# Nanobody replacements against a Saccharopolyspora sugar kinase

Target, a sugar (pentulose or hexulose) kinase from Saccharopolyspora, possibly a single domain: MPRTFAETLSFVLRYQAESAEDVAARLRQLGLLGATAEWLEGVAAGAVFASDLEQRALAQVLRVPLEYFADPRTTALVDAVLVLTAALQQRNMQLVGPCRCGSVSAQDYLALYAALLLGSSVNS

Starting nanobody, numbered sequentially rather than by an antibody scheme: EVQLVESGGGLVQAGGSLGLSCSASGLIFSTSSMGWYRQAPGKQREFVARIWRKGKISYADTVKGRFTISRDNAKNTVYLQMNSLKPEDTAVYYCSSLDKSWNNYWGQGTLVTVSS

Predicted starting complex, target first:
Amino acid sequence: MPRTFAETLSFVLRYQAESAEDVAARLRQLGLLGATAEWLEGVAAGAVFASDLEQRALAQVLRVPLEYFADPRTTALVDAVLVLTAALQQRNMQLVGPCRCGSVSAQDYLALYAALLLGSSVNS
Amino acid sequence: EVQLVESGGGLVQAGGSLGLSCSASGLIFSTSSMGWYRQAPGKQREFVARIWRKGKISYADTVKGRFTISRDNAKNTVYLQMNSLKPEDTAVYYCSSLDKSWNNYWGQGTLVTVSS
Repeated sequence: MPRTFAETLSFVLRYQAESAEDVAARLRQLGLLGATAEWLEGVAAGAVFASDLEQRALAQVLRVPLEYFADPRTTALVDAVLVLTAALQQRNMQLVGPCRCGSVSAQDYLALYAALLLGSSVNS
Repeated sequence: EVQLVESGGGLVQAGGSLGLSCSASGLIFSTSSMGWYRQAPGKQREFVARIWRKGKISYADTVKGRFTISRDNAKNTVYLQMNSLKPEDTAVYYCSSLDKSWNNYWGQGTLVTVSS
């Protein structure tokens, strides 16, 4: 069964270990003044629909490509990076994510994935 | 292991009522938001109702005024009372939980059939 927007959002929130309050605050800083922790929980649970504008703001705040929510190849790539990053953080390894103001692209995630594979396979 | 077990599904005539329950184990129920979703044959799973840990409630527009969600934290159980049922309410109804760590858990579903 294809994943919904809500399921994909829940996945990224879980693996980035984001609190609802922190994400909502960052969304408000982008101008989504109605963004609350409860609103975000509702969207992640599939109880509230997010508009196109709200989806773009979520992608920006969570530093994922907008295509993550719609394109299966981008979804698989981002998921792989999220899982690996979370596993390394559980071992107290420090990782630096994409350091860009604004949008993060699928190409940024390809570079991260390659770096993570090289690090885990060479320097284990 | 988290387990969500739905019960109460069955066949009911249009205009009738049916109560669903979902028992949860292996999770911290008091800090989880609980919800009901449904999937009709050939359609995507859709939201029905959700109740948050502090008691805030949200309903899909298609069920407002007809369905009531409630929870009993002492029994680790969430309920869905469905009144004024219509044939379009026919679906497999799934219990869902979302915890503070964004883990989504799902039950196996219970079939509700509303005959015209």

Every structure and binding effect described here is computed, not measured.

## R53Y and K56N

The starting nanobody is the first template. This design replaces its CDR2 residues R53 and K56, which form salt bridges with target E41 and E38, respectively. The pair is predicted to diminish binding. No reliable pose emerges, but losing positive charge beside these glutamates is a plausible cause.

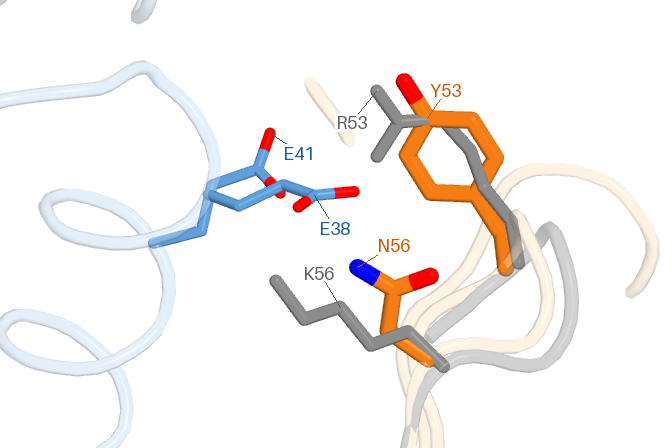
R53Y and K56N overlaid on the template's pose near target E38 and E41, with old side chains gray, new ones orange and target residues blue. Throughout, dashed lines are the polar contacts of just the one model drawn; the description keeps to bonds found in a majority of the models.

## W102F and N104F

In CDR3, W102 lies against target L13, R14, A20, L40, E41 and A44 and hydrogen-bonds to the E18 backbone, while binder N104 bonds to target S10. The calculation strongly disfavors the design and leaves its placement uncertain. Phenylalanine is smaller than tryptophan and lacks hydrogen-bonding groups, so either replacement could be responsible.

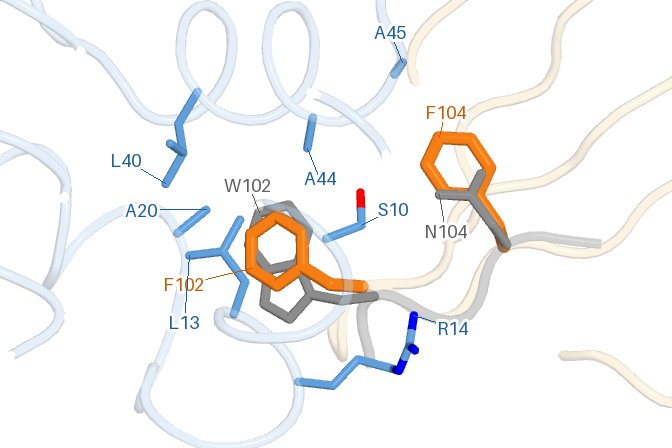
W102F and N104F with target S10, L13, R14 and L40.

## R53Y

Here only R53, the partner of target E41, is replaced. Predicted binding diminishes, and no dependable pose results. Tyrosine is thus costly even without K56N, perhaps because it carries no charge.

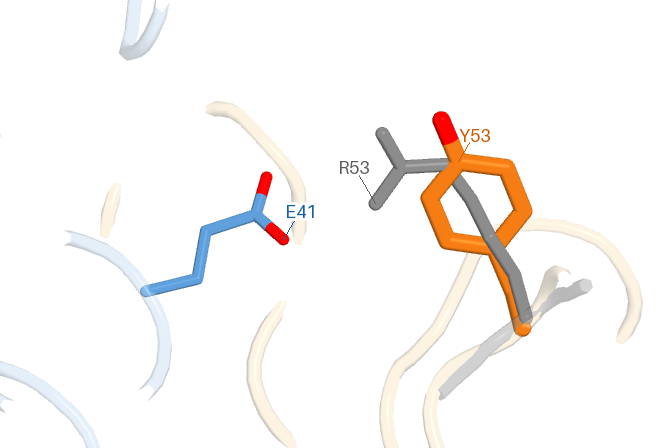
R53Y overlaid on the template's pose beside target E41.

## K100R

K100 in CDR3 has no consistent target contact. Arginine leaves predicted binding about the same. It forms a salt bridge with target E21 and binder W52 gains target E38, but binder L98 and N104 lose target A45 and S10, respectively. These changes may cancel, and the template keeps lysine.

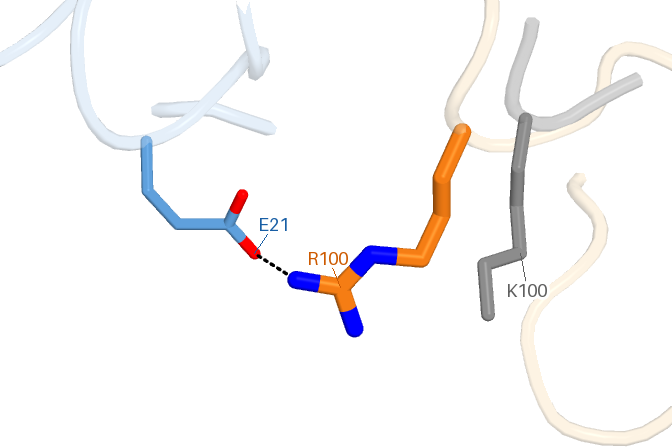
K100R with target E21.

## R53L

Leucine replaces the CDR2 arginine that pairs with target E41. The design is disfavored by the calculation. Its pose is unresolved, but an aliphatic side chain apparently substitutes for the charge no more successfully than an aromatic one.

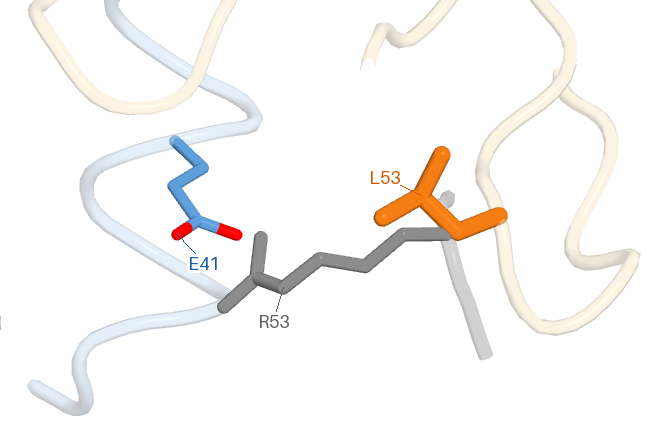
R53L with target E41.

## R53S and L98I

This design changes R53, bridged to target E41, and CDR3 residue L98, which rests on target A44 and A45. It is predicted to diminish binding. There is no trustworthy pose; charge loss may suffice as an explanation, leaving isoleucine's effect unknown.

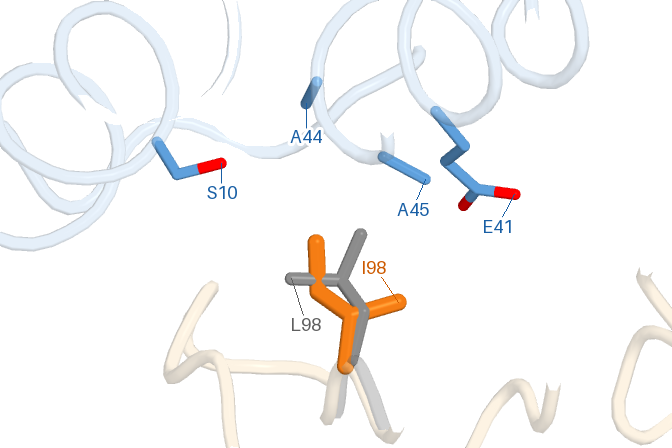
L98I with target S10, E41, A44 and A45.

## W52Y and I57T

In CDR2, W52 covers target G42, while I57 makes no lasting contact. Together the replacements are predicted to boost binding, and the design becomes the template. Y52 touches target E41 as well as G42, T57 stays unengaged, and binder N104 loses its bond to target S10. The smaller ring may sit better against the helix, though neither replacement is tested alone.

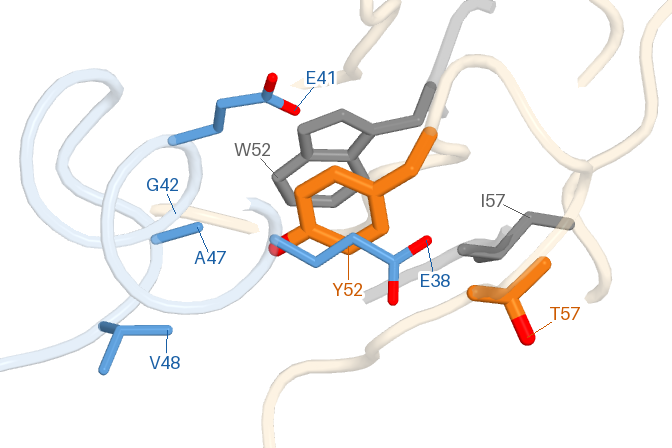
W52Y and I57T with target E38, E41 and G42.

## R50V and Y52R

The template's CDR2 places R50 against target A45 and A47, and Y52 against target E41 and G42. Predicted binding falls sharply with this pair. V50 retains only target A47 and R52 merely grazes target E38, G42 and V48, although framework F47 gains target G46. The likely cost is poorer coverage of a surface rich in small residues.

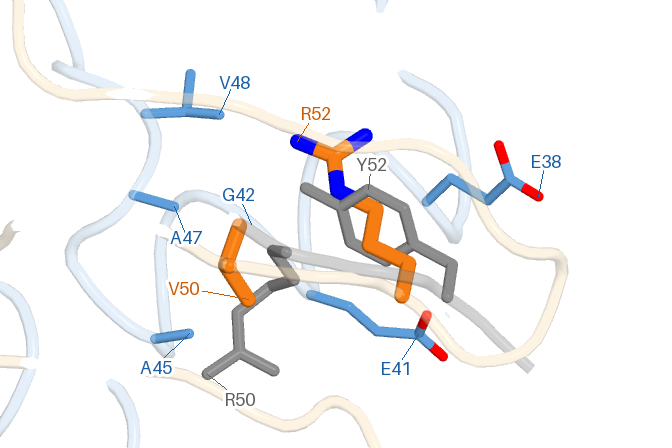
R50V and Y52R with target E41, G42, A45 and A47.

## Y52N and R53Y

These replacements remove the Y52 ring from target E41 and G42, and the R53 charge from target E41. The calculation disfavors them. N52 hydrogen-bonds to target E38, Y53 finds no stable partner, and binder R50 moves from target A45 to E41. The new bond probably cannot repay the lost packing and salt bridge.

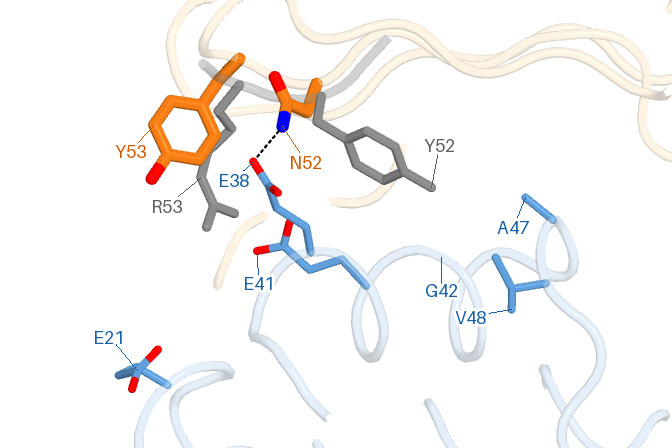
Y52N and R53Y with target E38, E41 and G42.

## S33K and S101Y

S33 in CDR1 has no regular partner, and S101 in CDR3 only brushes target R14. Binding is predicted to diminish. The pose shifts: binder K33 and R50 form salt bridges with target E41, and the Y101 backbone bonds to target R14. Binder Y37 and R50 lose target A45, while binder F47 trades target A47 for E38. Those losses may outweigh the added polar contacts.

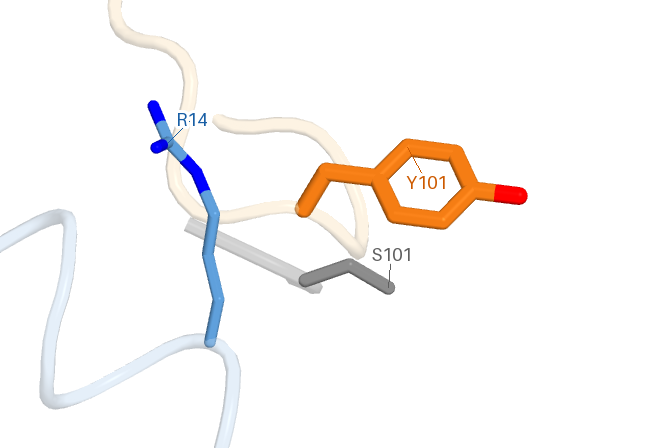
S101Y with target R14.

## K56S

In the current template, CDR2 residue K56 leans on target E38 without a salt bridge. Serine is favored by the calculation and carried forward. It hydrogen-bonds to target E38, suggesting that a short hydroxyl side chain suits this spot better than a long, flexible lysine.

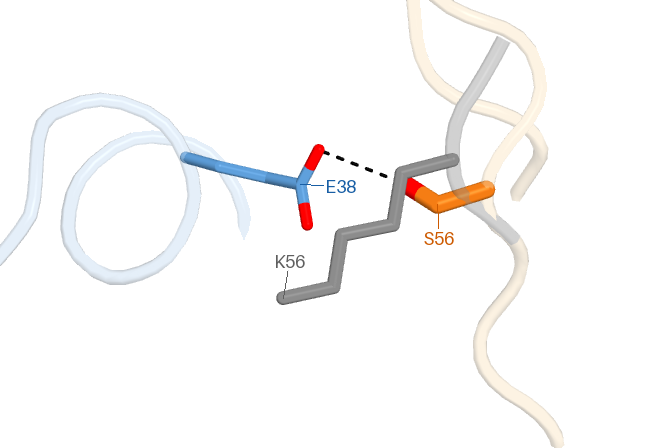
K56S with target E38.

## R50K and S56R

Binder R50 contacts target A45 and A47, and binder S56 bonds to target E38. Replacing both is predicted to diminish binding greatly. No convincing pose is available to explain why, but positive charge alone seems insufficient at these positions.

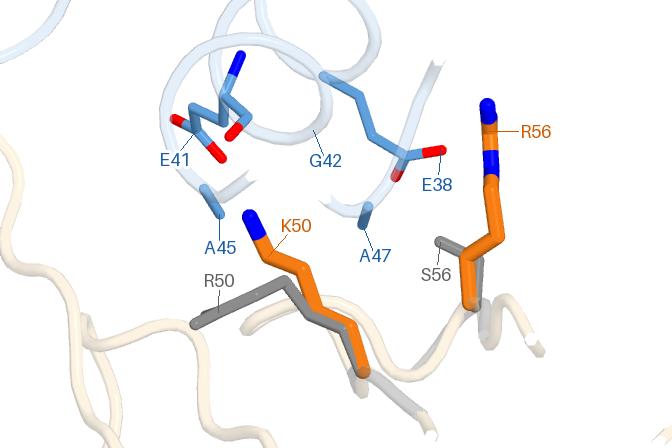
R50K and S56R overlaid on the template's pose near target E38, A45 and A47.

## Y52Q and R53H

Binder Y52 now lies over target E38 and G42, with R53 still paired to target E41. This design is heavily disfavored by the calculation. Q52 touches target E38 and bonds to E41, H53 holds no persistent contact, and binder R50 leaves target A47 to bridge with E41. Again, polar contacts appear unable to replace the ring and arginine together.

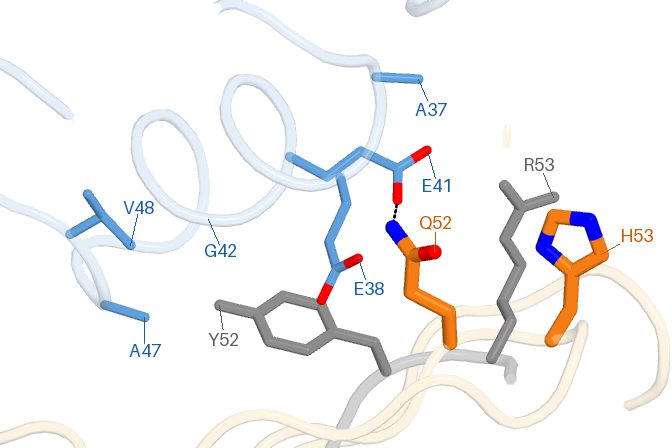
Y52Q and R53H with target E38, E41, G42 and A47.

## Y52F and S58L

Y52 covers target E38 and G42, while S58, also in CDR2, skims target A47 and V48. The calculation favors the pair, making it the template. F52 spans target E38, E41 and G42, and L58 settles on target A47 as binder R50 releases it. Better nonpolar packing is a likely reason, though the two contributions cannot be separated.

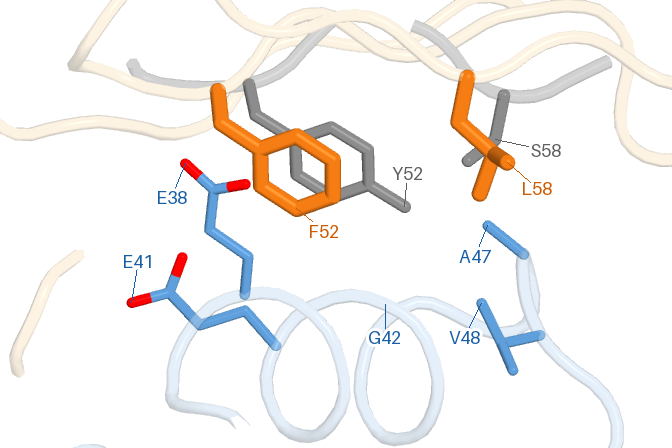
Y52F and S58L with target E38, E41, G42 and A47.

## S56A and L58Y

Binder S56 bonds to target E38, and L58 rests on target A47. The replacements bring a large drop in predicted binding. A56 hardly reaches target E38, and Y58 contacts target V48 instead of A47. Binder R53 also loses its salt bridge, which in this template is with target E21, and binder L98 loses target E41. The missing hydroxyl, the bulkier ring or both may be responsible.

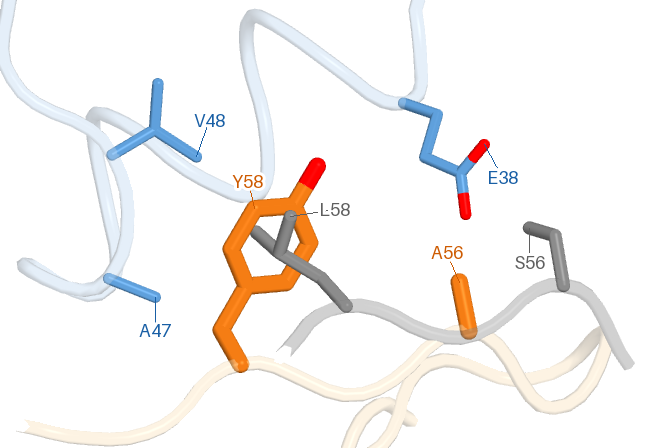
S56A and L58Y with target E38, A47 and V48.

## K54L and S101T

K54 in CDR2 and S101 in CDR3 lightly touch target E38 and R14, respectively. Predicted binding is essentially unchanged, and the template stays. L54 has no firm contact and T101 remains marginal, consistent with peripheral positions. Binder R53 loses its bridge to target E21 without evident cost.

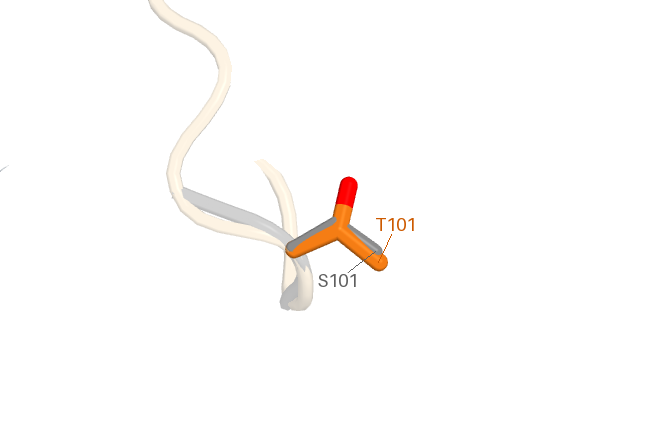
S101T, with no target residue near enough to draw.

## F52M and L98F

Binder F52 spans target E38, E41 and G42, and binder L98 meets target E41 and A45. This design is predicted to diminish binding. M52 loses target G42, while F98 contacts target S10, A44 and A45. Losing a flat ring over the glycine may matter, as may the extra bulk at 98.

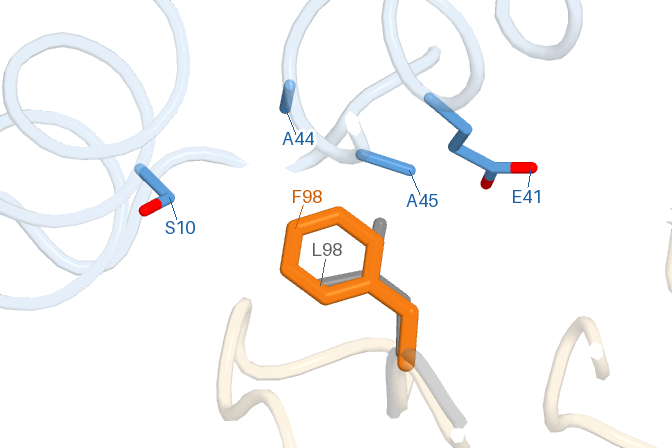
L98F with target S10, E41, A44 and A45.

## W52F, K56S, I57T and S58L

The best design overall carries these four replacements and is predicted to bind far better than the starting nanobody.

Final sequence: EVQLVESGGGLVQAGGSLGLSCSASGLIFSTSSMGWYRQAPGKQREFVARIFRKGSTLYADTVKGRFTISRDNAKNTVYLQMNSLKPEDTAVYYCSSLDKSWNNYWGQGTLVTVSS

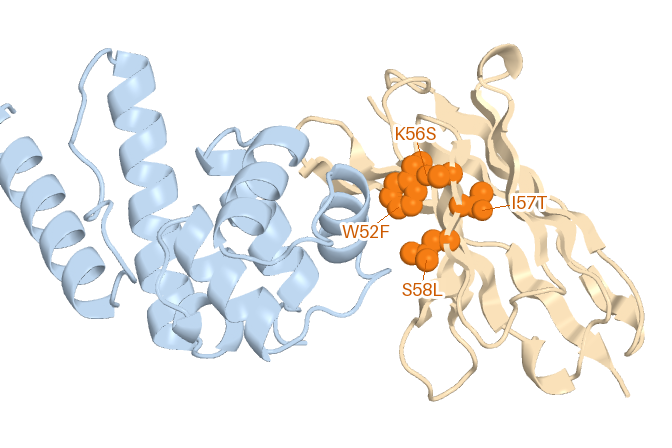
The final complex, with the target pale blue, the binder pale orange and side chains that differ from the start as orange spheres.

## What the target wants from a binder

The predictions favor close packing along the target's E38–A45 helix and the following loop. In CDR2, that means phenylalanine or tyrosine at 52 over target G42, serine at 56 bonding to target E38, and leucine at 58 on target A47. Binder R50, L98 and framework Y37 hold target A45, while framework F47 covers target A47. Binder W102 supplies broad packing and hydrogen bonds around target R14, E18 and L40.

Arginine is preferred at binder position 53. Every design replacing it is disfavored, although its partner varies between target E41 and E21, and the E21 bridge appears dispensable.

The predictions argue against nonaromatic residues at binder position 52, replacing R50 or W102, a long side chain at 56, and aromatic bulk at 58 or 98, though most of this evidence comes from paired replacements. Extra salt bridges bring no predicted gain where packing is lost alongside them.